The surface this antibody covers is a mixed one: greasy and aromatic patches on the strands of a small bacterial toxin, ringed by charged side chains, mostly lysines. The binder is an antibody Fv whose heavy chain variable domain (VH) and light chain variable domain (VL) share that surface. Residues are numbered sequentially along each chain shown.

The target, a bacterial toxin: MRVVKETFGFDWDEGNREKPRSHGLTPEETEEAFFDENKVAFADWKHSAKEQRITLLGKTKKGRLLNITYMIRAKKIRIITARPINRKEVALYEKAA

The starting design, which is the first baseline: VH: EVQLLESGGGLVQPGGSLRLSCAASGFTIRDSVMSWVRQAPGKGLEWVSAIQAKSGKTYYADSVKGRFTISRDNSKNTLYLQMNSLRAEDTAVYYCAKRYLPIYYWGQGTLVTVSS VL: DIQMTQSPSSLSASVGDRVTITCRASQSDVAILNWYQQKPGKAPKLLIYAFSQLQSGVPSRFSGSGSGTDFTLTISSLQPEDFATYYCQQDYTNYYMTFGQGTKVEIK

Co-folded model of the target and the binder:
């Protein structure tokens, strides 16, 4: 049970559980970025008229910066992709922090 | 079940002070981003202040900065808003809100009237 | 600091009309956008969360959409009970919430 009660939780199934692992990330590490008080989020308008995807730049407990694309489904966070941040995105994260 | 109950509103003269309380149940207040939002009679909703979950860092709207202080008492599971140097334009219903992504839970509000 | 600008500030419409209300963010980094309905003397009621998701118990005539910094609440066929003020609300940077100034909908 998580100590921080800020969300209705995360929606993991066989369709997305492996996405973080293609970049050496566990589901737990990926979730940590959502609790970064300095995270930056913005809508990703390229992909959906019906369900908006959101891009998150956030830091794990160990300080690793991630780019995560997610959506909200039935009030839960469904992670679509997760990867390490790139150089261009570092500036976006640091400017907002 | 998440419940938020605001109290401490009332009639106060300009320049006076009030402390609002928001008693929380169904969750631990320290684990949540908590906010105060107000609405003056016949006007729109205005964010007033927030306190972060982990760090406890506080934020204020420019209209109240320096006069209002948000705080919490984790042992009583209660959020506070200390309002000093009150002005007529501070007259409003004050709501306590709990962030619970992607939505917020709201209290029922407490009325503050600043009038001579 | 993200500012949310709603338009129109008020409107009058007949039962059955299609009503659209727009909300514009001053910056493109809106994380979550919600829509509320508020009737006099009551706390705001959530209609739409996370841009376009319909809250449980809300009639399907309500819908939300957006593009860039522009967001729209649509009531496809206005009903008498929809007389209310509507607010957009954004959730930016984990600690601010910002509201549009509201749109008062009056039934002719």

VH reaches the target's K5, E6, T7 and F8 mainly through its third CDR loop, and E37 through its second. VL covers A41, W45, I54, I72 and K75, and meets K39 at the edge. Every structure here, and every effect on binding, comes from a model's scoring of predicted interfaces; none of it is measured. Each design below changes the current baseline, and a mutation is carried forward only if it is predicted to beat that baseline.

Q: N94 sits in CDR-L3 of VL. What does the mutation N94D do?

A: The predicted effect is positive, and D94 joins the baseline. N94 hydrogen-bonds to the target's K39 and packs against it; D94 forms a salt bridge with the same lysine. The likely reason is charge: an acid suits a lysine better than a neutral amide does. VL I32 also gains packing on I54.

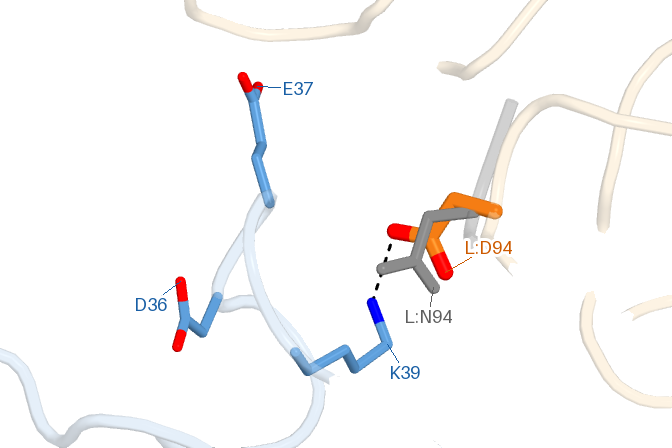
VL N94D beside the target's D36, E37 and K39, with the old side chain gray, the new one orange and the target's residues blue. Dashes in these pictures mark polar contacts in a single prediction; the description keeps to bonds found in a majority of the models.

Q: Two VH mutations come together: Q52L in CDR-H2 and P102F in CDR-H3. Do they help?

A: This pair is expected to reduce affinity, so the baseline stands. Q52 hydrogen-bonds through its side chain to the backbone of the target's E37 and packs on that residue, whereas L52 merely comes near N38. F102 still packs on F8 and I72, adds Y70 and I77, and gives up K75. The whole pose shifts: VH E1 gains a salt bridge with R2, but S55 loses both its hydrogen bonds to E37. Leucine cannot replace glutamine's side-chain hydrogen bond, which may contribute, but this design cannot divide the blame.

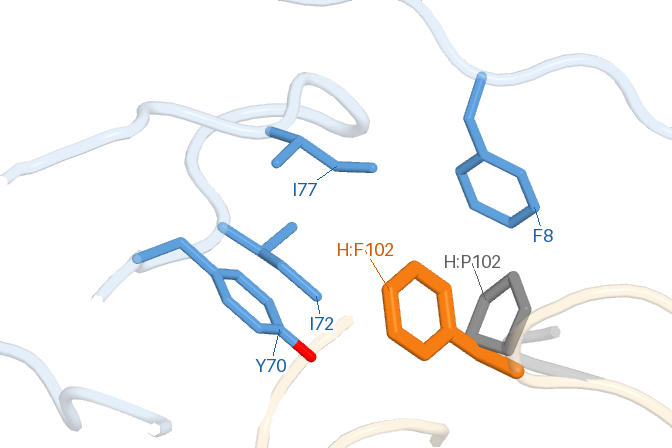
VH P102F near the target's F8, Y70, I72 and I77, with the old binder laid onto the new pose.

Q: What if VH P102F is made alone, leaving Q52 in place?

A: Predicted affinity falls again, and P102 is kept. F102 makes the same new packing on F8, Y70, I72 and I77, and the pose shifts once more. Y100 loses its packing on K5 and its hydrogen bond to the backbone of T7, while L101 loses its backbone pairing with E6. Phenylalanine is much bulkier than proline, so the extra greasy contact probably comes at the expense of its neighbors' contacts.

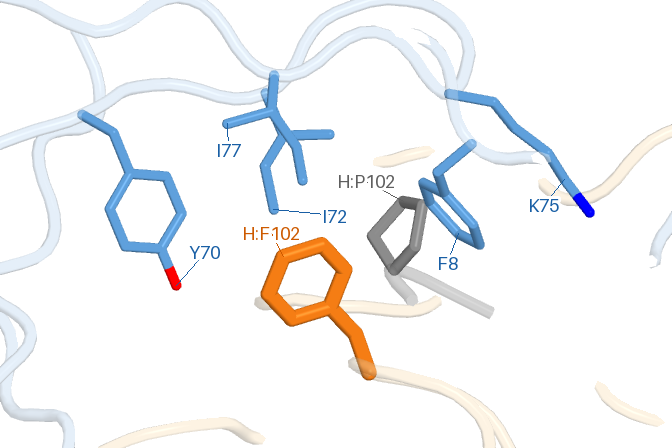
VH P102F near the target's F8, Y70, I72, K75 and I77.

Q: Two VL mutations are made at once: A31G in CDR-L1 and Q55E in CDR-L2. What happens?

A: Together they are predicted to improve binding, and both enter the baseline. A31 packs on the target's A41, while G31 makes only slight contact with A41 and F42. Q55 hydrogen-bonds to K75, and E55 turns that into a salt bridge. VL Y92 also gains packing on F42. Opposite charges facing each other at K75 offer a plausible reason, but the two mutations are never separated here, so neither can claim the gain.

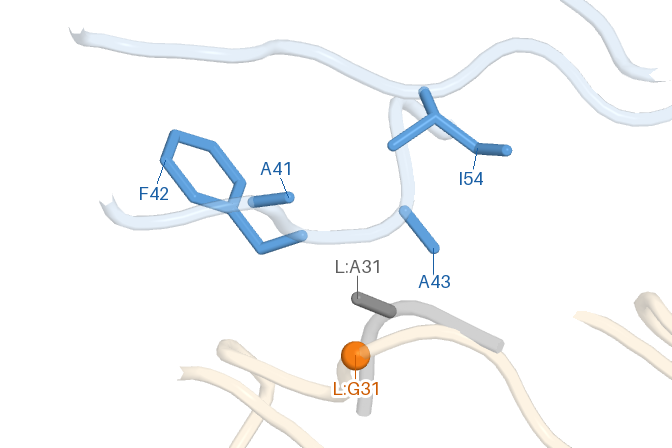
VL A31G near the target's A41, F42, A43 and I54.

Q: D31 lies in CDR-H1 of VH. Does D31N matter?

A: Predicted affinity stays about level, and the baseline keeps D31. The aspartate only grazes K5 and E6, and the asparagine only grazes E6. With so little contact either way, losing the charge probably has little to act on. Elsewhere, VL Y95 gains a hydrogen bond to the backbone of A96, without a clear change in the outcome.

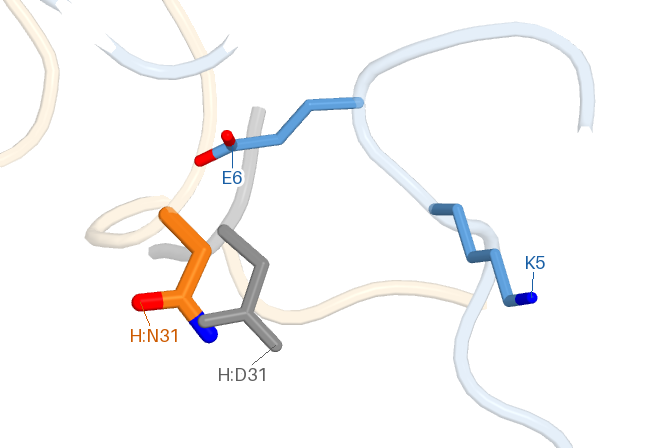
VH D31N near the target's K5 and E6.

Q: One mutation goes into each chain: V33E in CDR-H1 of VH and V30I in CDR-L1 of VL. How does the pair fare?

A: The predicted effect is negative, and neither is kept. V33 lies close to the target's E6 with little real contact; E33 ends up similarly loosely placed near K39. On VL, I30 keeps the backbone-to-backbone hydrogen bond that V30 makes with A43. These contacts do not explain the drop, nor do they show which mutation causes it.

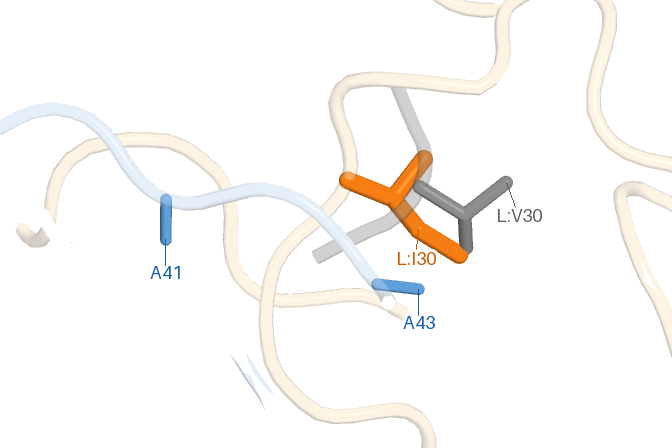
VL V30I near the target's A41 and A43.

Q: Y92 sits in CDR-L3 of VL. Can it become serine, as Y92S?

A: This mutation is expected to reduce affinity by a large margin, and Y92 stays. The tyrosine packs on the target's V40 and F42 and pairs backbone to backbone with A41. For S92 the model cannot settle on a reliable position, so its contacts are unknown. Serine is small and polar, which probably makes it a poor cover for a valine and a phenylalanine.

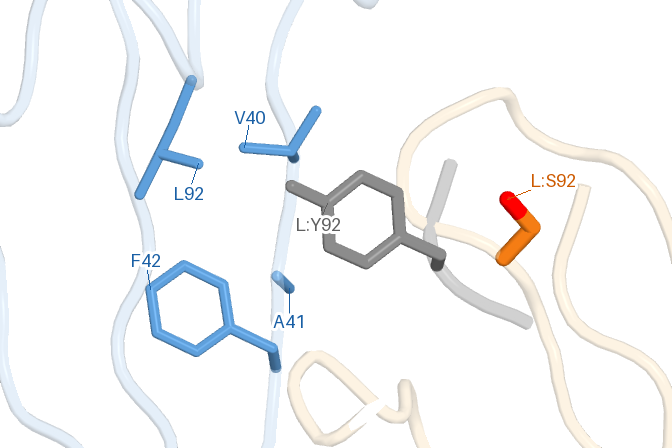
VL Y92S, laid onto the earlier design's pose, near the target's V40, A41, F42 and L92.

Q: In CDR-H3 of VH, what does I103M change?

A: Very little: the design is predicted to bind about as well as the baseline, which keeps I103. Both side chains pack on the target's F8. Isoleucine and methionine are both hydrophobic and similar in bulk, which may be why the swap is neutral.

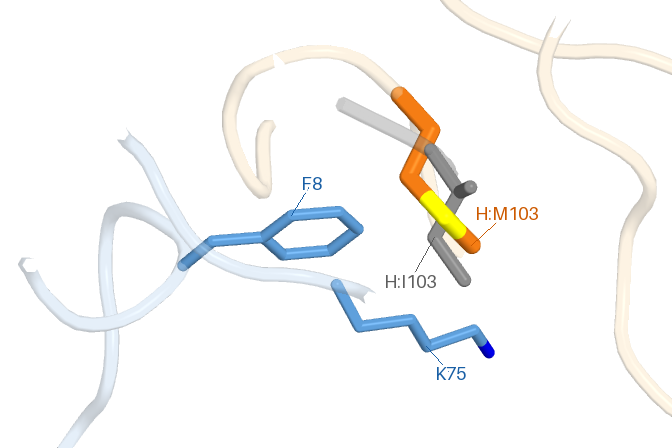
VH I103M near the target's F8 and K75.

Q: VL position 94 now holds aspartate. Would an aromatic ring do better, as in D94Y?

A: It is predicted to impair binding, so D94 remains. The salt bridge with the target's K39 disappears, and Y94 packs on that lysine instead. Tyrosine carries no negative charge to pair with the lysine, and packing alone seems not to compensate.

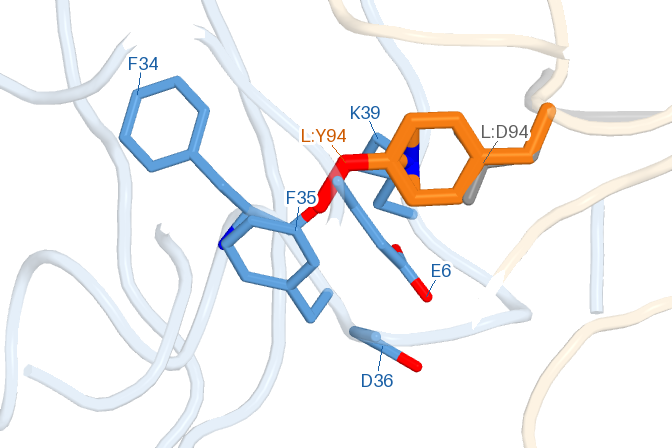
VL D94Y near the target's E6, F34, F35, D36 and K39.

Q: S28 is in CDR-L1 of VL. What does S28M bring?

A: No clear change in predicted affinity, so S28 stays. The serine lies near the target's W45 with hardly any contact, while M28 packs on that tryptophan. The added hydrophobic contact looks sensible on paper, yet the contacts do not show why it earns nothing.

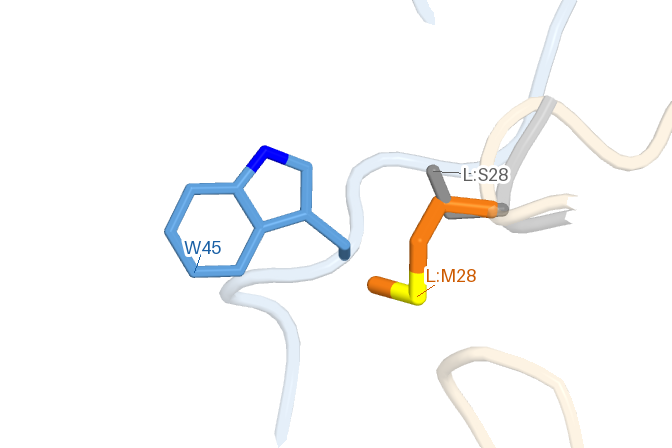
VL S28M near the target's W45.

Q: Y49 belongs to the VL framework, yet it reaches the target. What does Y49N do?

A: Predicted affinity falls sharply, and the baseline keeps Y49. The tyrosine packs on I72 and K75; N49 holds no lasting contact with the target. Losses spread further: VL A50 no longer packs on I72, and VH L101 loses its packing on T7 and its backbone hydrogen bond with E6. Asparagine is smaller and lacks the aromatic ring, so it probably leaves this patch poorly covered.

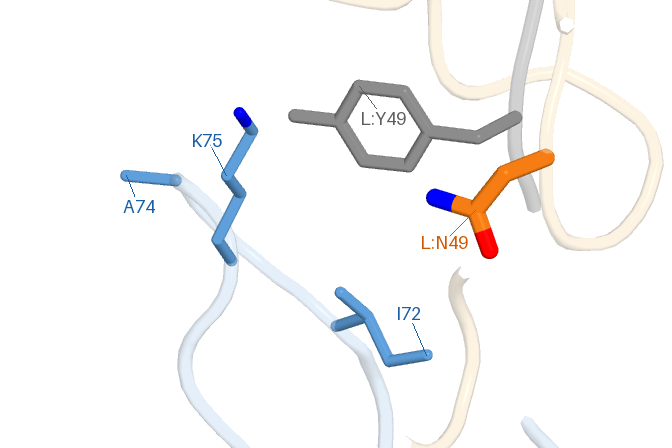
VL Y49N near the target's I72, A74 and K75.

Q: Back at VL position 92, what about an aliphatic side chain, Y92I?

A: This one is expected to enhance affinity, and I92 becomes part of the baseline. The listed contacts are the same as before: packing on V40 and F42, and a backbone-to-backbone hydrogen bond with A41. They therefore do not explain the gain over tyrosine. A purely hydrophobic side chain may simply suit this greasy patch well.

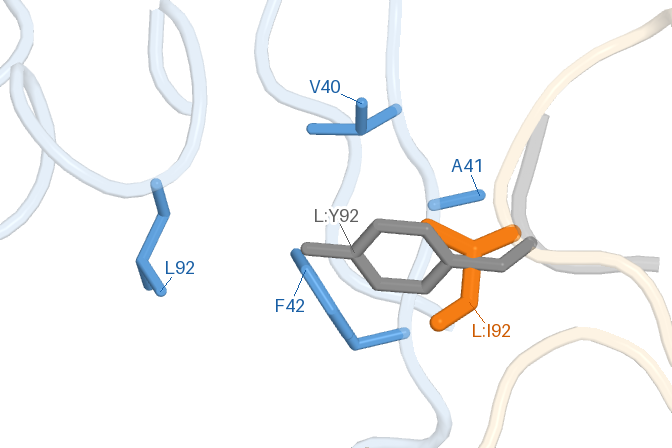
VL Y92I near the target's V40, A41, F42 and L92.

Q: Two mutations arrive together: S55I in CDR-H2 of VH and Y49W in the VL framework. What is the result?

A: The predicted effect is strongly negative, and both are dropped. In the baseline, S55 makes two hydrogen bonds to the target's E37, one from its backbone and one from its side chain, while Y49 packs on F8, I72 and K75. Neither new residue is placed with confidence. Isoleucine has no side-chain group to hydrogen-bond with E37, a likely part of the trouble, but this design leaves the share due to Y49W open.

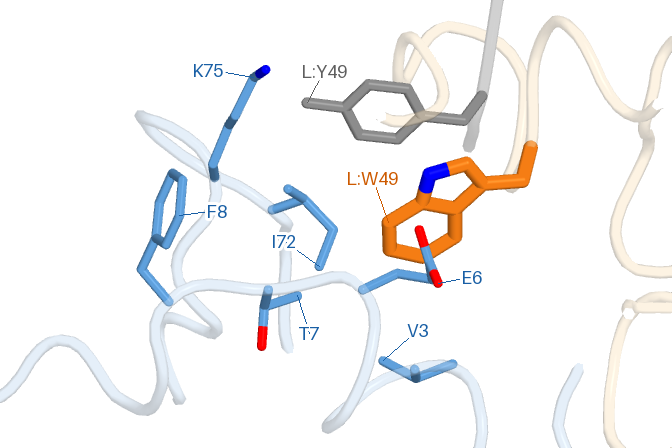
VL Y49W near the target's V3, E6, T7, F8, I72 and K75.

Q: With I92 now beside it, does VL D94Y deserve a second look?

A: Predicted affinity drops heavily, and D94 is kept. Y94 packs on K39 and A41 and even hydrogen-bonds to the target's Y70, but the salt bridge with K39 is gone, as is the backbone hydrogen bond between VH L101 and F8. Again, the missing negative charge is the simplest likely reason.

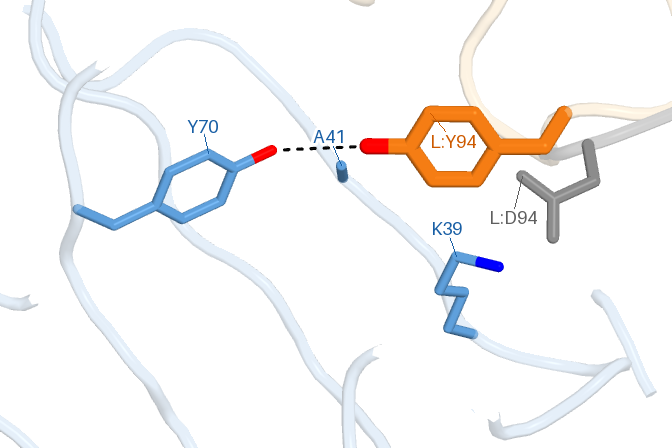
VL D94Y near the target's K39, A41 and Y70.

Q: VH S55 could also take a larger polar side chain. How does S55N do?

A: It is predicted to impair binding badly, so S55 stays. Both of its hydrogen bonds to E37 vanish, and N55 only brushes that residue. The neighboring K54 loses its own backbone hydrogen bond to E37, L101 loses its pairing with F8, and VL D29 no longer packs on F42. Asparagine is polar too, so the extra size is the likelier problem.

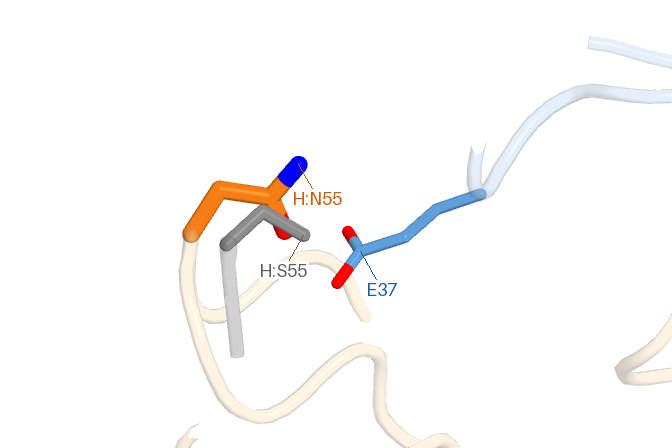
VH S55N near the target's E37.

Q: Q53 is in CDR-L2 of VL. What follows from Q53W?

A: Predicted affinity falls, and Q53 is retained. Q53 packs on the target's I72; W53 instead hydrogen-bonds to the backbone of I72 and packs on R73 and A74. Meanwhile VH Q52 loses its hydrogen bond to the backbone of E37, L101 loses its pairing with F8, and VL F71 no longer packs on W45. The bulk of tryptophan may gain contacts locally while costing others elsewhere.

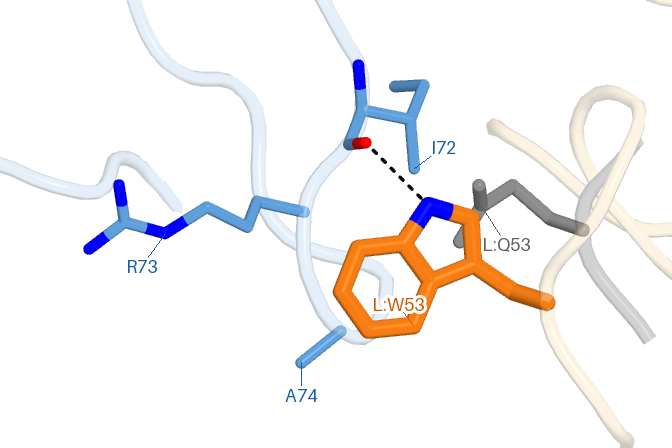
VL Q53W near the target's I72, R73 and A74.

Q: And what if VH S55 becomes a compact hydrophobic residue, S55V?

A: The design is expected to lose a great deal of affinity, and the baseline is unchanged. V55 hardly touches E37, and both of serine's hydrogen bonds are lost, along with K54's backbone bond to E37. VH Q52 gains a hydrogen bond to N38, which does not rescue the prediction. Valine has no polar group to offer E37, a probable part of the cause.

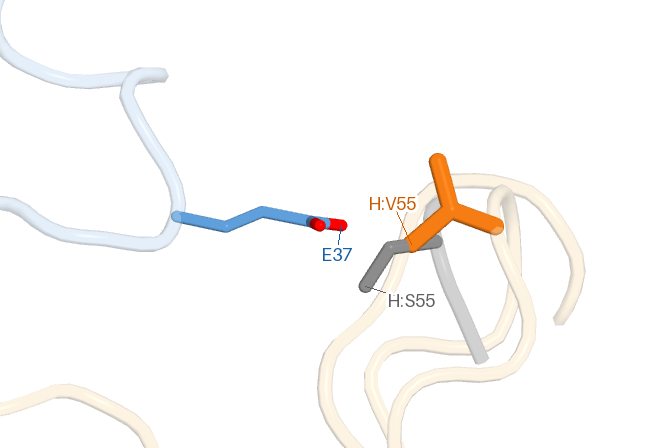
VH S55V near the target's E37.

The best design overall is therefore the baseline carrying four VL mutations: A31G, Q55E, Y92I and N94D. It is predicted to bind far better than the starting design, and its interface is modelled with confidence.

The final design: VH: EVQLLESGGGLVQPGGSLRLSCAASGFTIRDSVMSWVRQAPGKGLEWVSAIQAKSGKTYYADSVKGRFTISRDNSKNTLYLQMNSLRAEDTAVYYCAKRYLPIYYWGQGTLVTVSS VL: DIQMTQSPSSLSASVGDRVTITCRASQSDVGILNWYQQKPGKAPKLLIYAFSQLESGVPSRFSGSGSGTDFTLTISSLQPEDFATYYCQQDITDYYMTFGQGTKVEIK

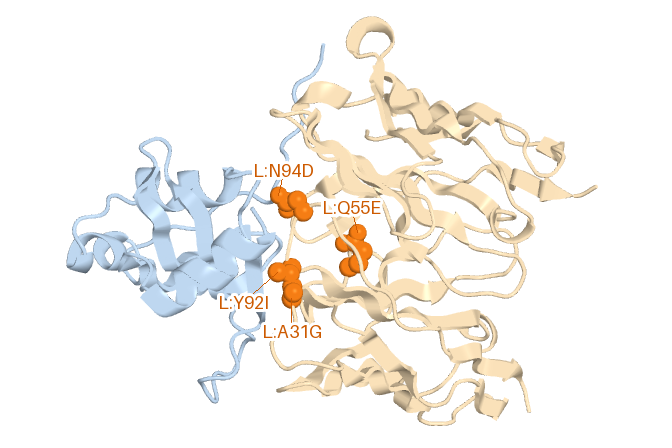
The whole final complex, with the target in pale blue, the binder in pale orange and the side chains that differ from the start as orange spheres.

Q: What, then, does this target want from a binder?

A: The predictions favor acids opposite its lysines. At VL 94, aspartate facing K39 is preferred to asparagine, and tyrosine fails there twice. At VL 55, glutamate facing K75 looks favorable too, though it is tested only alongside A31G.

Over V40 and F42, VL 92 wants a hydrophobic side chain: isoleucine is favored over tyrosine, and small, polar serine is strongly disfavored. VL Y49, over F8, I72 and K75, is best left as tyrosine. Asparagine there is costly, and tryptophan remains unresolved because it is tried only with S55I.

At E37, VH 55 calls for a side chain both small and polar. Serine fits; asparagine and valine each bring large predicted losses, as does isoleucine in its paired design. Near F8 and I72, compact P102 is preferred to phenylalanine, while VH 103 accepts either isoleucine or methionine. Bulky tryptophan is best avoided at VL 53.

VH 31 and VL 28 tolerate the changes tried, so they offer little leverage. Overall, the predictions favor matching charge at the rim, keeping greasy cover over the strands, and protecting the hydrogen bonds to E37 from added bulk or lost polarity.